# Nanobody variants against a Xenorhabdus Rha family transcriptional regulator

Target, a Rha family transcriptional regulator (possibly a single domain): MKLVKTNKTTLPVTEAPTMTSLEMVDYINADRKAKAEAEGLTFPCKKYKKLRHSDFTKKVPKVLGEGCAKNFSYPIRNQQNGEIYPGYKFPKRESCLMAMSYKLRYSIT

Starting nanobody, numbered sequentially: QVQLQESGGGLVQAGGSLRLSCAASGYTSSTYMTGWYRQAPGKEREFVAAIFYNGGPEYADSVKGRFTISRDNAKNTVYLQMNSLKPEDTAVYYCAAISIYTPYTRYWGQGTQVTVSS

In silico complex, binder last:
């Protein structure tokens, strides 16, 4: 009987679902915009501020821990200016943790 | 303080290969993304490739399949292997570093000339 749980895990797919920090920022801002409009407000506004990518990336080590966060660092292309910025690319668990930190109660599916 | 030194540029015939190096100091690879950019005469500086600690690489479409970015953390050095070079790859190549926490400033090397002749 073995009590040691460290097993070799074969991850079959390098293309497992991921979400970049920029995609998450866009998702959060879309949610904030929808809430503002449901209340008759424009977005952005004082109640629903636009989240900046840099605000998100500064929060990542606070939510995941500095040692863990560096494992998900990734170059992110900004489509508007074509520039590459440092960001993150998260598997599902970490994307859910980040979404929960912004009070998105259902990072569904 | 961040310092970057490029090397490995030169003159090469079309179809040839070069390997560029970017030796870095004054930064931690876990918080700085490193990339290669290039600037041809009369054109704006454009992105070539980037690598970040445990993620990437990312490439400009014009170099995918021909260029490979890699790093050696023991030497704090980033490489750009350029294969199947074309005359349109002729440019000054710059190494750049940018912090994930202060992403408004890029630190640049002085550049290395790459010339691809027909």
């Amino acid at each position: 009987m073995k009590l040691v749980k460290t097993n070799k895990t074969t991850l079959p797919v390098t293309e497992a679902p991921t979400m970049t920090s920029l995609e998450m920022v866009d998702y959060i801002n879309a949610d904030r915009k929808a809430k503002a409009e449901a209340e008759g407000l424009t977005f952005p506004c004082k109640k629903y501020k636009k989240l900046r990518h840099s605000d998100f990336t500064k929060k990542v080590p606070k939510v995941l821990g500095e040692g863990c966060a560096k494992n998900f660092s990734y170059p992110i292309r900004n489509q508007q200016n074509g520039e590459i910025y440092p960001g993150y690319k998260f598997p599902k668990r970490e994307s859910c943790l980040m979404a929960m930190s912004y009070k998105l109660r259902y990072s569904i599916t | 303080q961040v310092q970057l030194q490029e090397s490995g540029g030169g003159l090469v015939q079309a179809g040839g290969s070069l390997r560029l190096s970017c030796a870095a100091s004054g930064y931690t690879s876990s918080t700085y993304m490193t990339g290669w950019y290039r600037q041809a005469p009369g054109k704006e500086r454009e992105f070539v490739a980037a690598i970040f600690y445990n993620g990437g690489p990312e490439y400009a479409d014009s170099v995918k399949g021909r260029f490979t970015i890699s790093r050696d953390n023991a030497k704090n050095t980033v490489y750009l292997q350029m294969n199947s070079l074309k005359p349109e790859d002729t440019a000054v190549y710059y190494c750049a570093a940018i912090s994930i926490y202060t992403p408004y400033t890029r630190y640049w090397g002085q550049g290395t000339q790459v010339t691809v002749s027909s």

All structures and effects on binding were computed, not measured.

## 1. Positions 54, 57 and 59

The starting nanobody, as first parent, received three CDR2 edits: N to D at position 54, P to G at 57 and Y to T at 59. N54 had hydrogen-bonded to target N71, while P57 and Y59 had grazed target Y74 and R77, respectively. Predicted affinity was far lower than the parent's. No reliable complex emerged, and the edits' effects were inseparable.

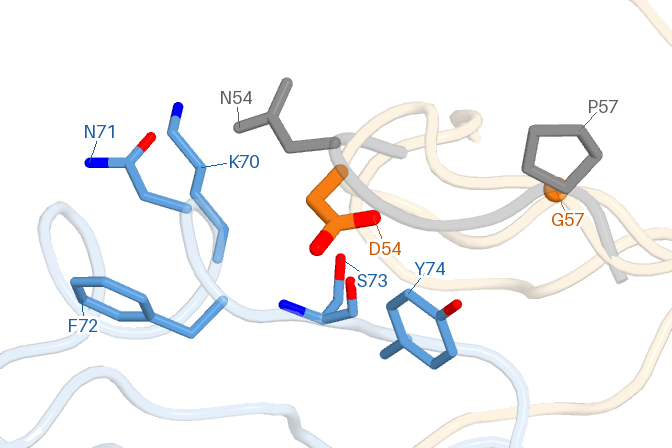
Edits at 54 and 57 on the parent's pose near target K70–Y74, with old side chains gray, new ones orange and target residues blue. Only one of the repeated predictions is pictured each time, with dashes for its possible hydrogen bonds; the discussion ignores those that don't recur across predictions.

## 2. Positions 52, 100 and 104

The edits were F to W at position 52, I to T at 100 and Y to R at 104. F52 (CDR2) had rested on target S73–P75 and P86. In CDR3, I100 had contacted target T57 and P86–Y88, and Y104 had brushed target S54. Modelled affinity decreased sharply, and docking became uncertain. Extra bulk at 52 or polarity at 100 may have disrupted packing.

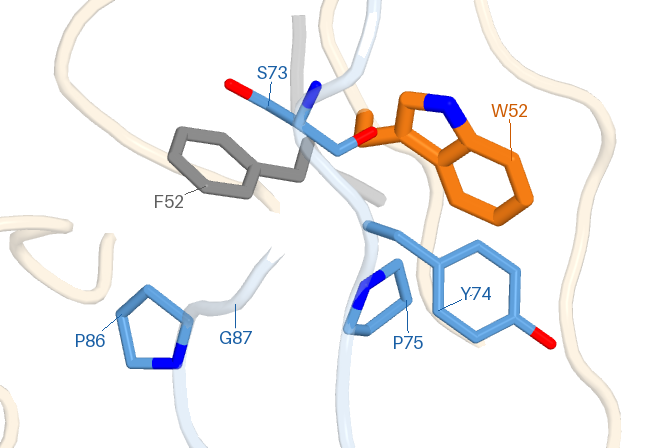
F to W at position 52, beside target S73–P75, P86 and G87.

## 3. Position 101

The sole edit was Y to T at position 101, whose CDR3 ring had lain against target P61. The result was much poorer predicted binding, without a dependable pose. Threonine was probably too short to replace the ring's contact with proline.

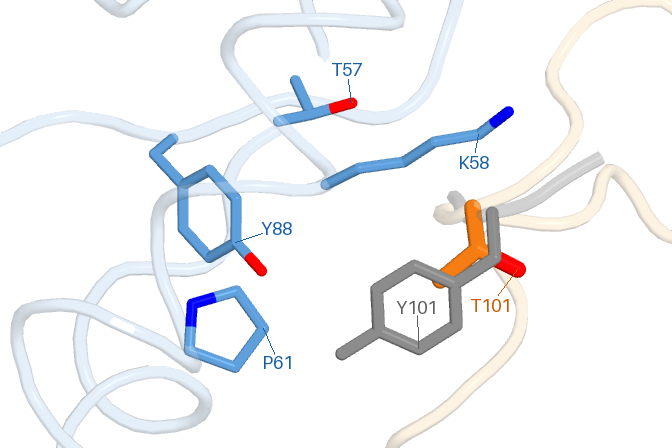
Y to T at position 101, overlaid on the parent's pose near target T57, K58, P61 and Y88.

## 4. Positions 99, 100 and 102

CDR3 received S to N at position 99, I to V at 100 and T to D at 102. S99 had skimmed target P86, I100 had covered target T57 and P86–Y88, and T102 had lacked a stable partner. Predicted affinity was lower than the parent's. V100 retained only P86, and binder S30 and Y53 lost target K70. The shorter valine plausibly contributed.

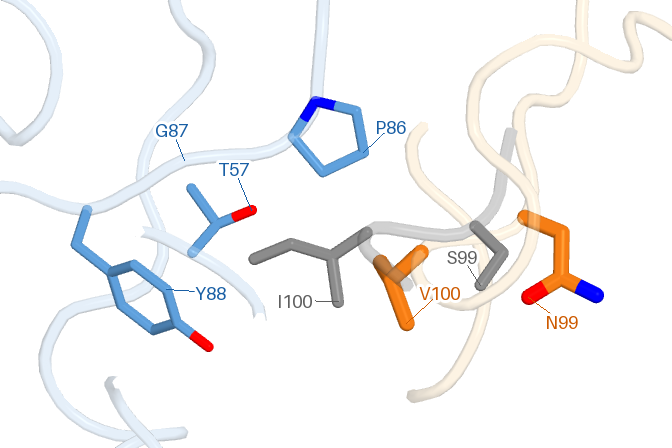
Edits at 99 and 100, near target T57 and P86–Y88.

## 5. Positions 99, 100 and 104

S to N at position 99 and I to V at 100, both near target P86, were combined with Y to P at 104, which had grazed target S54. Computed affinity fell steeply, and no credible pose remained. Comparison with variant 4 suggested that proline distorted CDR3, although position 102 also differed.

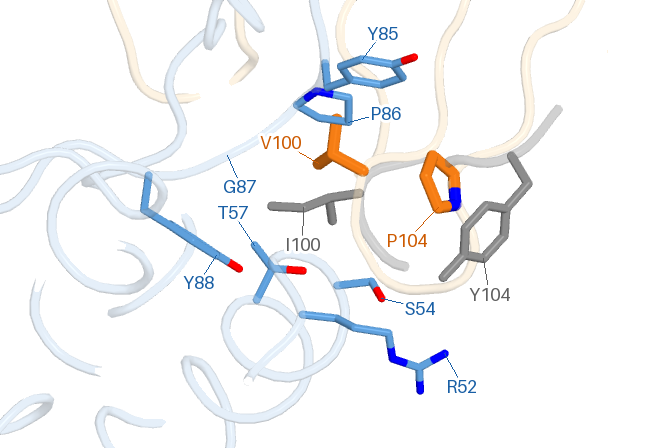
Edits at 100 and 104, placed on the parent's pose near target S54, T57 and Y85–Y88.

## 6. Positions 53, 99 and 100

The edits were Y to D at position 53 (CDR2), S to A at 99 and I to L at 100. Y53 had leaned on target K70, and the other two had bordered target P86. Predicted binding was essentially unaffected, and the parent was retained. D53 had no lasting contact, but L100 kept target P86–Y88, and binder Y101 gained target T57 and a hydrogen bond to Y88. Gains and losses may have cancelled.

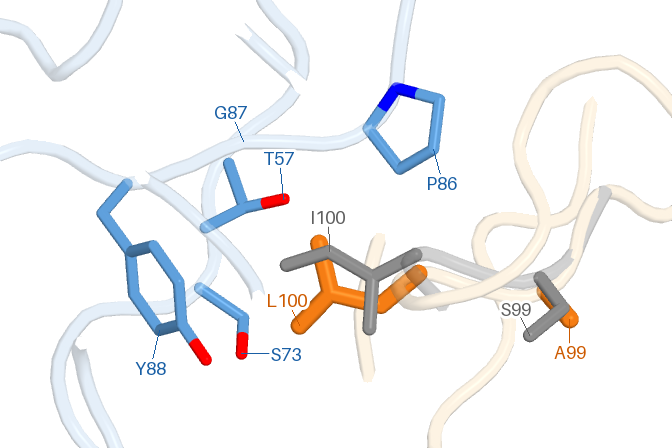
Edits at 99 and 100, beside target T57, S73 and P86–Y88.

## 7. Position 52

F to I at position 52 replaced the ring covering target S73–P75 and P86. Predicted affinity was similar to that of the parent, which was kept. Isoleucine preserved those contacts, though binder S30 lost target K70. This patch apparently needed nonpolar surface rather than aromaticity.

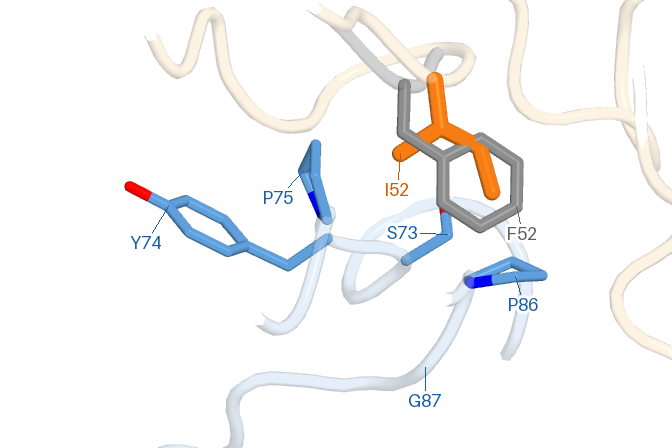
F to I at position 52, against target S73–P75, P86 and G87.

## 8. Positions 54, 58 and 104

The variant carried N to Y at position 54, E to D at 58 and Y to K at 104. N54 and E58 (CDR2) had hydrogen-bonded to target N71 and Y74, respectively, while Y104 had brushed target S54. Modelled affinity dropped far below the parent's, with no trustworthy pose. Both hydrogen bonds may have been disrupted.

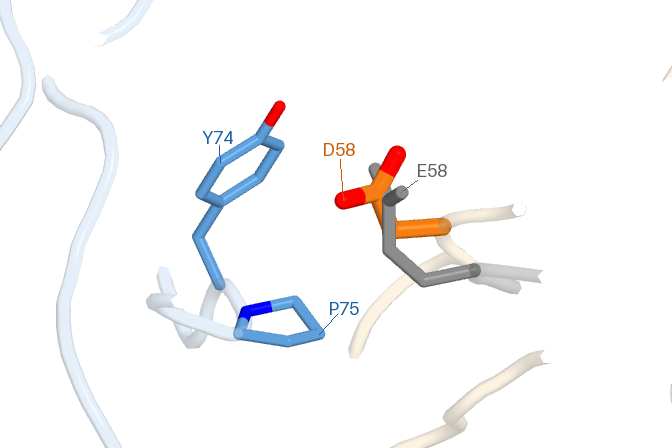
E to D at position 58, near target Y74 and P75.

## 9. Positions 56, 100 and 103

The edits were G to Y at position 56, I to D at 100 and P to V at 103. G56 (CDR2) had skimmed target Y74 and P75, I100 had covered target T57 and P86–Y88, and P103 (CDR3) had grazed target S54 and Y85. Predicted binding was much poorer, and the placement unresolved. Burying a charge against P86 was one possible cause.

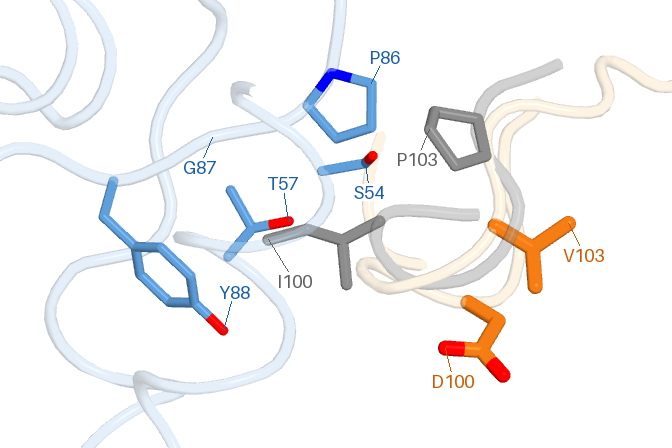
Edits at 100 and 103, superimposed on the parent's pose near target S54, T57 and P86–Y88.

## 10. Position 56

G to A at position 56 added a methyl group where glycine had lightly touched target Y74 and P75. Predicted affinity was higher, and this variant became the parent. A56 made no persistent contact, but the pose shifted. Binder S30 formed a backbone hydrogen bond with target K70, T31 reached target E66 and Y53 reached target P86, while M33 lost target P75 and Y85. Local contacts did not explain the gain; alanine may have stiffened CDR2.

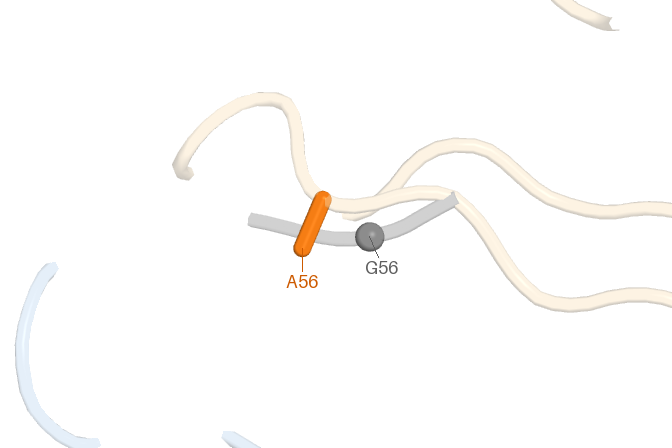
G to A at position 56, with the old binder overlaid on the new pose and no target residue close enough to draw.

## 11. Positions 31, 52 and 101

The edits were T to H at position 31 (CDR1), F to I at 52 and Y to L at 101. T31 had contacted target E66, F52 target Y74 and P75, and Y101 target P61 and E66, the latter with a hydrogen bond. Computed affinity decreased greatly. In a shifted pose, I52 covered target S73–P75 and P86, but H31 and L101 lacked stable partners. Variants 3 and 7 pointed to the missing tyrosine as a likely cause.

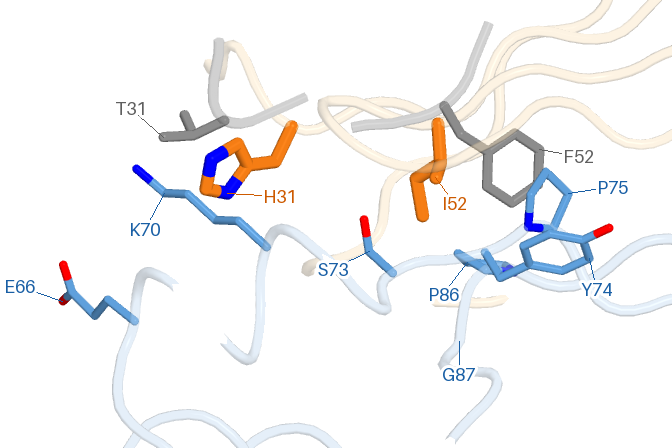
Edits at 31 and 52, near target E66, K70, S73–P75 and P86.

## 12. Positions 31, 52 and 57

The variant combined T to D at position 31, F to M at 52 and P to A at 57. T31 had touched target E66 and F52 target Y74 and P75, while P57 had lacked a regular partner. Predicted binding improved, and all three edits were carried forward. The pose shifted: D31 formed a salt bridge with target K70, M52 spanned target S73–P75 and P86, and A57 grazed target Y74 and P75. Binder M33 and A50 regained target P75, while Y53 lost target K70 and P86. Charge pairing and methionine's flexibility may have helped, but neither was isolated.

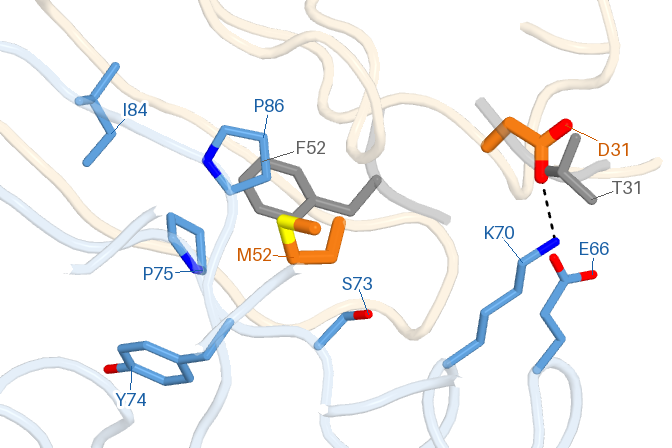
Edits at 31 and 52, beside target E66, K70, S73–P75 and P86.

## 13. Position 54

N to G at position 54 removed an amide that had hydrogen-bonded to the target backbone at K70, N71 and S73. Predicted affinity was lower than the parent's. G54 made no steady contact, and binder I100 lost target K70. The amide had probably anchored CDR2.

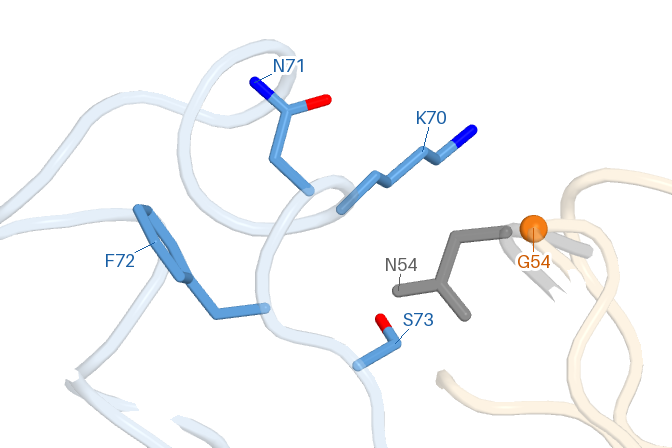
N to G at position 54, beside target K70–S73.

## 14. Position 106

R to Y at position 106 replaced a CDR3 residue that had formed a salt bridge with target E83 and a hydrogen bond to the target I84 backbone. Modelled affinity decreased. Y106 kept only the hydrogen bond, and binder E58 and I98 lost target Y74 and P86, respectively. A new bond from binder Y37 to the target G82 backbone apparently could not offset these losses.

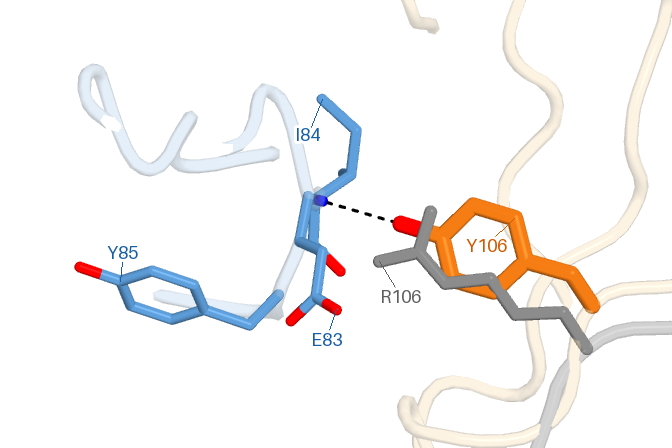
R to Y at position 106, near target E83–Y85.

## 15. Positions 56, 58 and 104

The edits were A to F at position 56, E to I at 58 and Y to K at 104. A56 had contacted target Y74, E58 had hydrogen-bonded to it, and Y104 had rested on target Y85. The outcome was poorer predicted binding. F56 still met Y74, but I58 touched only target P75 and I84, and K104 was disengaged. Losing the hydrogen bond and the aromatic contact probably contributed.

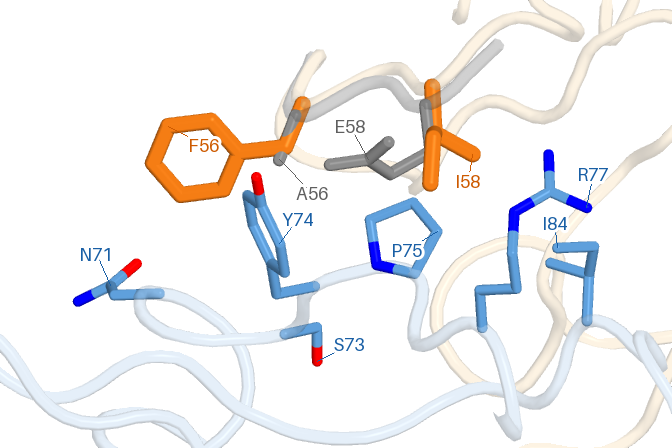
Edits at 56 and 58, near target S73–P75, R77 and I84.

## 16. Position 54

N to D at position 54 placed a carboxylate where the amide had bonded to the target backbone at K70, N71 and S73. Predicted affinity was lower than the parent's. D54 only brushed K70 and N71, and binder S30, D31 and I100 all lost K70. Aspartate, like glycine, lacks a side-chain hydrogen-bond donor, which likely explained both results.

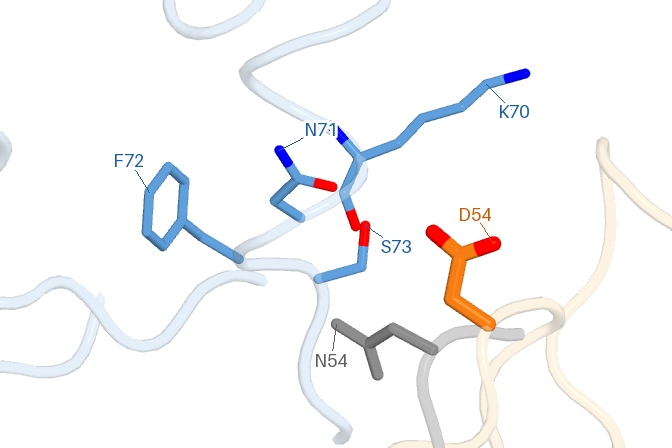
N to D at position 54, beside target K70–S73.

## 17. Positions 52, 58 and 100

The edits were M to Q at position 52, E to I at 58 and I to M at 100. M52 had covered target S73–P75 and P86, E58 had hydrogen-bonded to target Y74, and I100 had touched target K70 and P86. Computed affinity declined. Q52 lost P86, I58 lost the hydrogen bond, and M100 lost K70, as did binder S30 and D31. Polar glutamine may have suited the proline-rich patch poorly, though no edit was isolated.

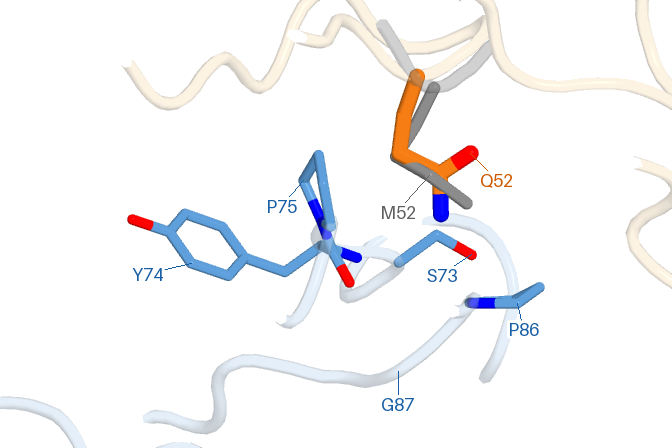
M to Q at position 52, against target S73–P75, P86 and G87.

## Best design and target preferences

Variant 12 was the best design, with far better predicted binding than the start. It carried T to D at position 31, F to M at 52, G to A at 56 and P to A at 57.

Sequence: QVQLQESGGGLVQAGGSLRLSCAASGYTSSDYMTGWYRQAPGKEREFVAAIMYNGAAEYADSVKGRFTISRDNAKNTVYLQMNSLKPEDTAVYYCAAISIYTPYTRYWGQGTQVTVSS

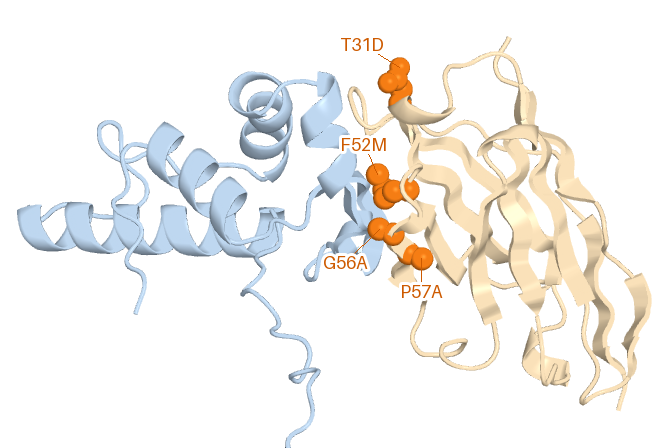
The final complex, with the target pale blue, the binder pale orange and changed side chains as orange spheres.

The predictions favored nonpolar cover for target strand residues Y74, P75 and I84–P86, supplied by binder M33, F47, A50, M52, A56, I98, I100, P103 and Y104. Position 52 accepted F, I or M, and position 100 appeared to suit I or L.

Around this patch, they favored an amide at binder position 54 for the target backbone and arginine at 106 for target E83, both supported by single edits. Glutamate at 58 for target Y74 and aspartate at 31 for target K70 had support only from combined edits.

The predictions disfavored G or D at 54, Y at 106 and, in earlier parents, removal of the Y101 ring. Less certainly, they argued against polar residues at 52 or 100, tryptophan at 52 and replacement of Y104.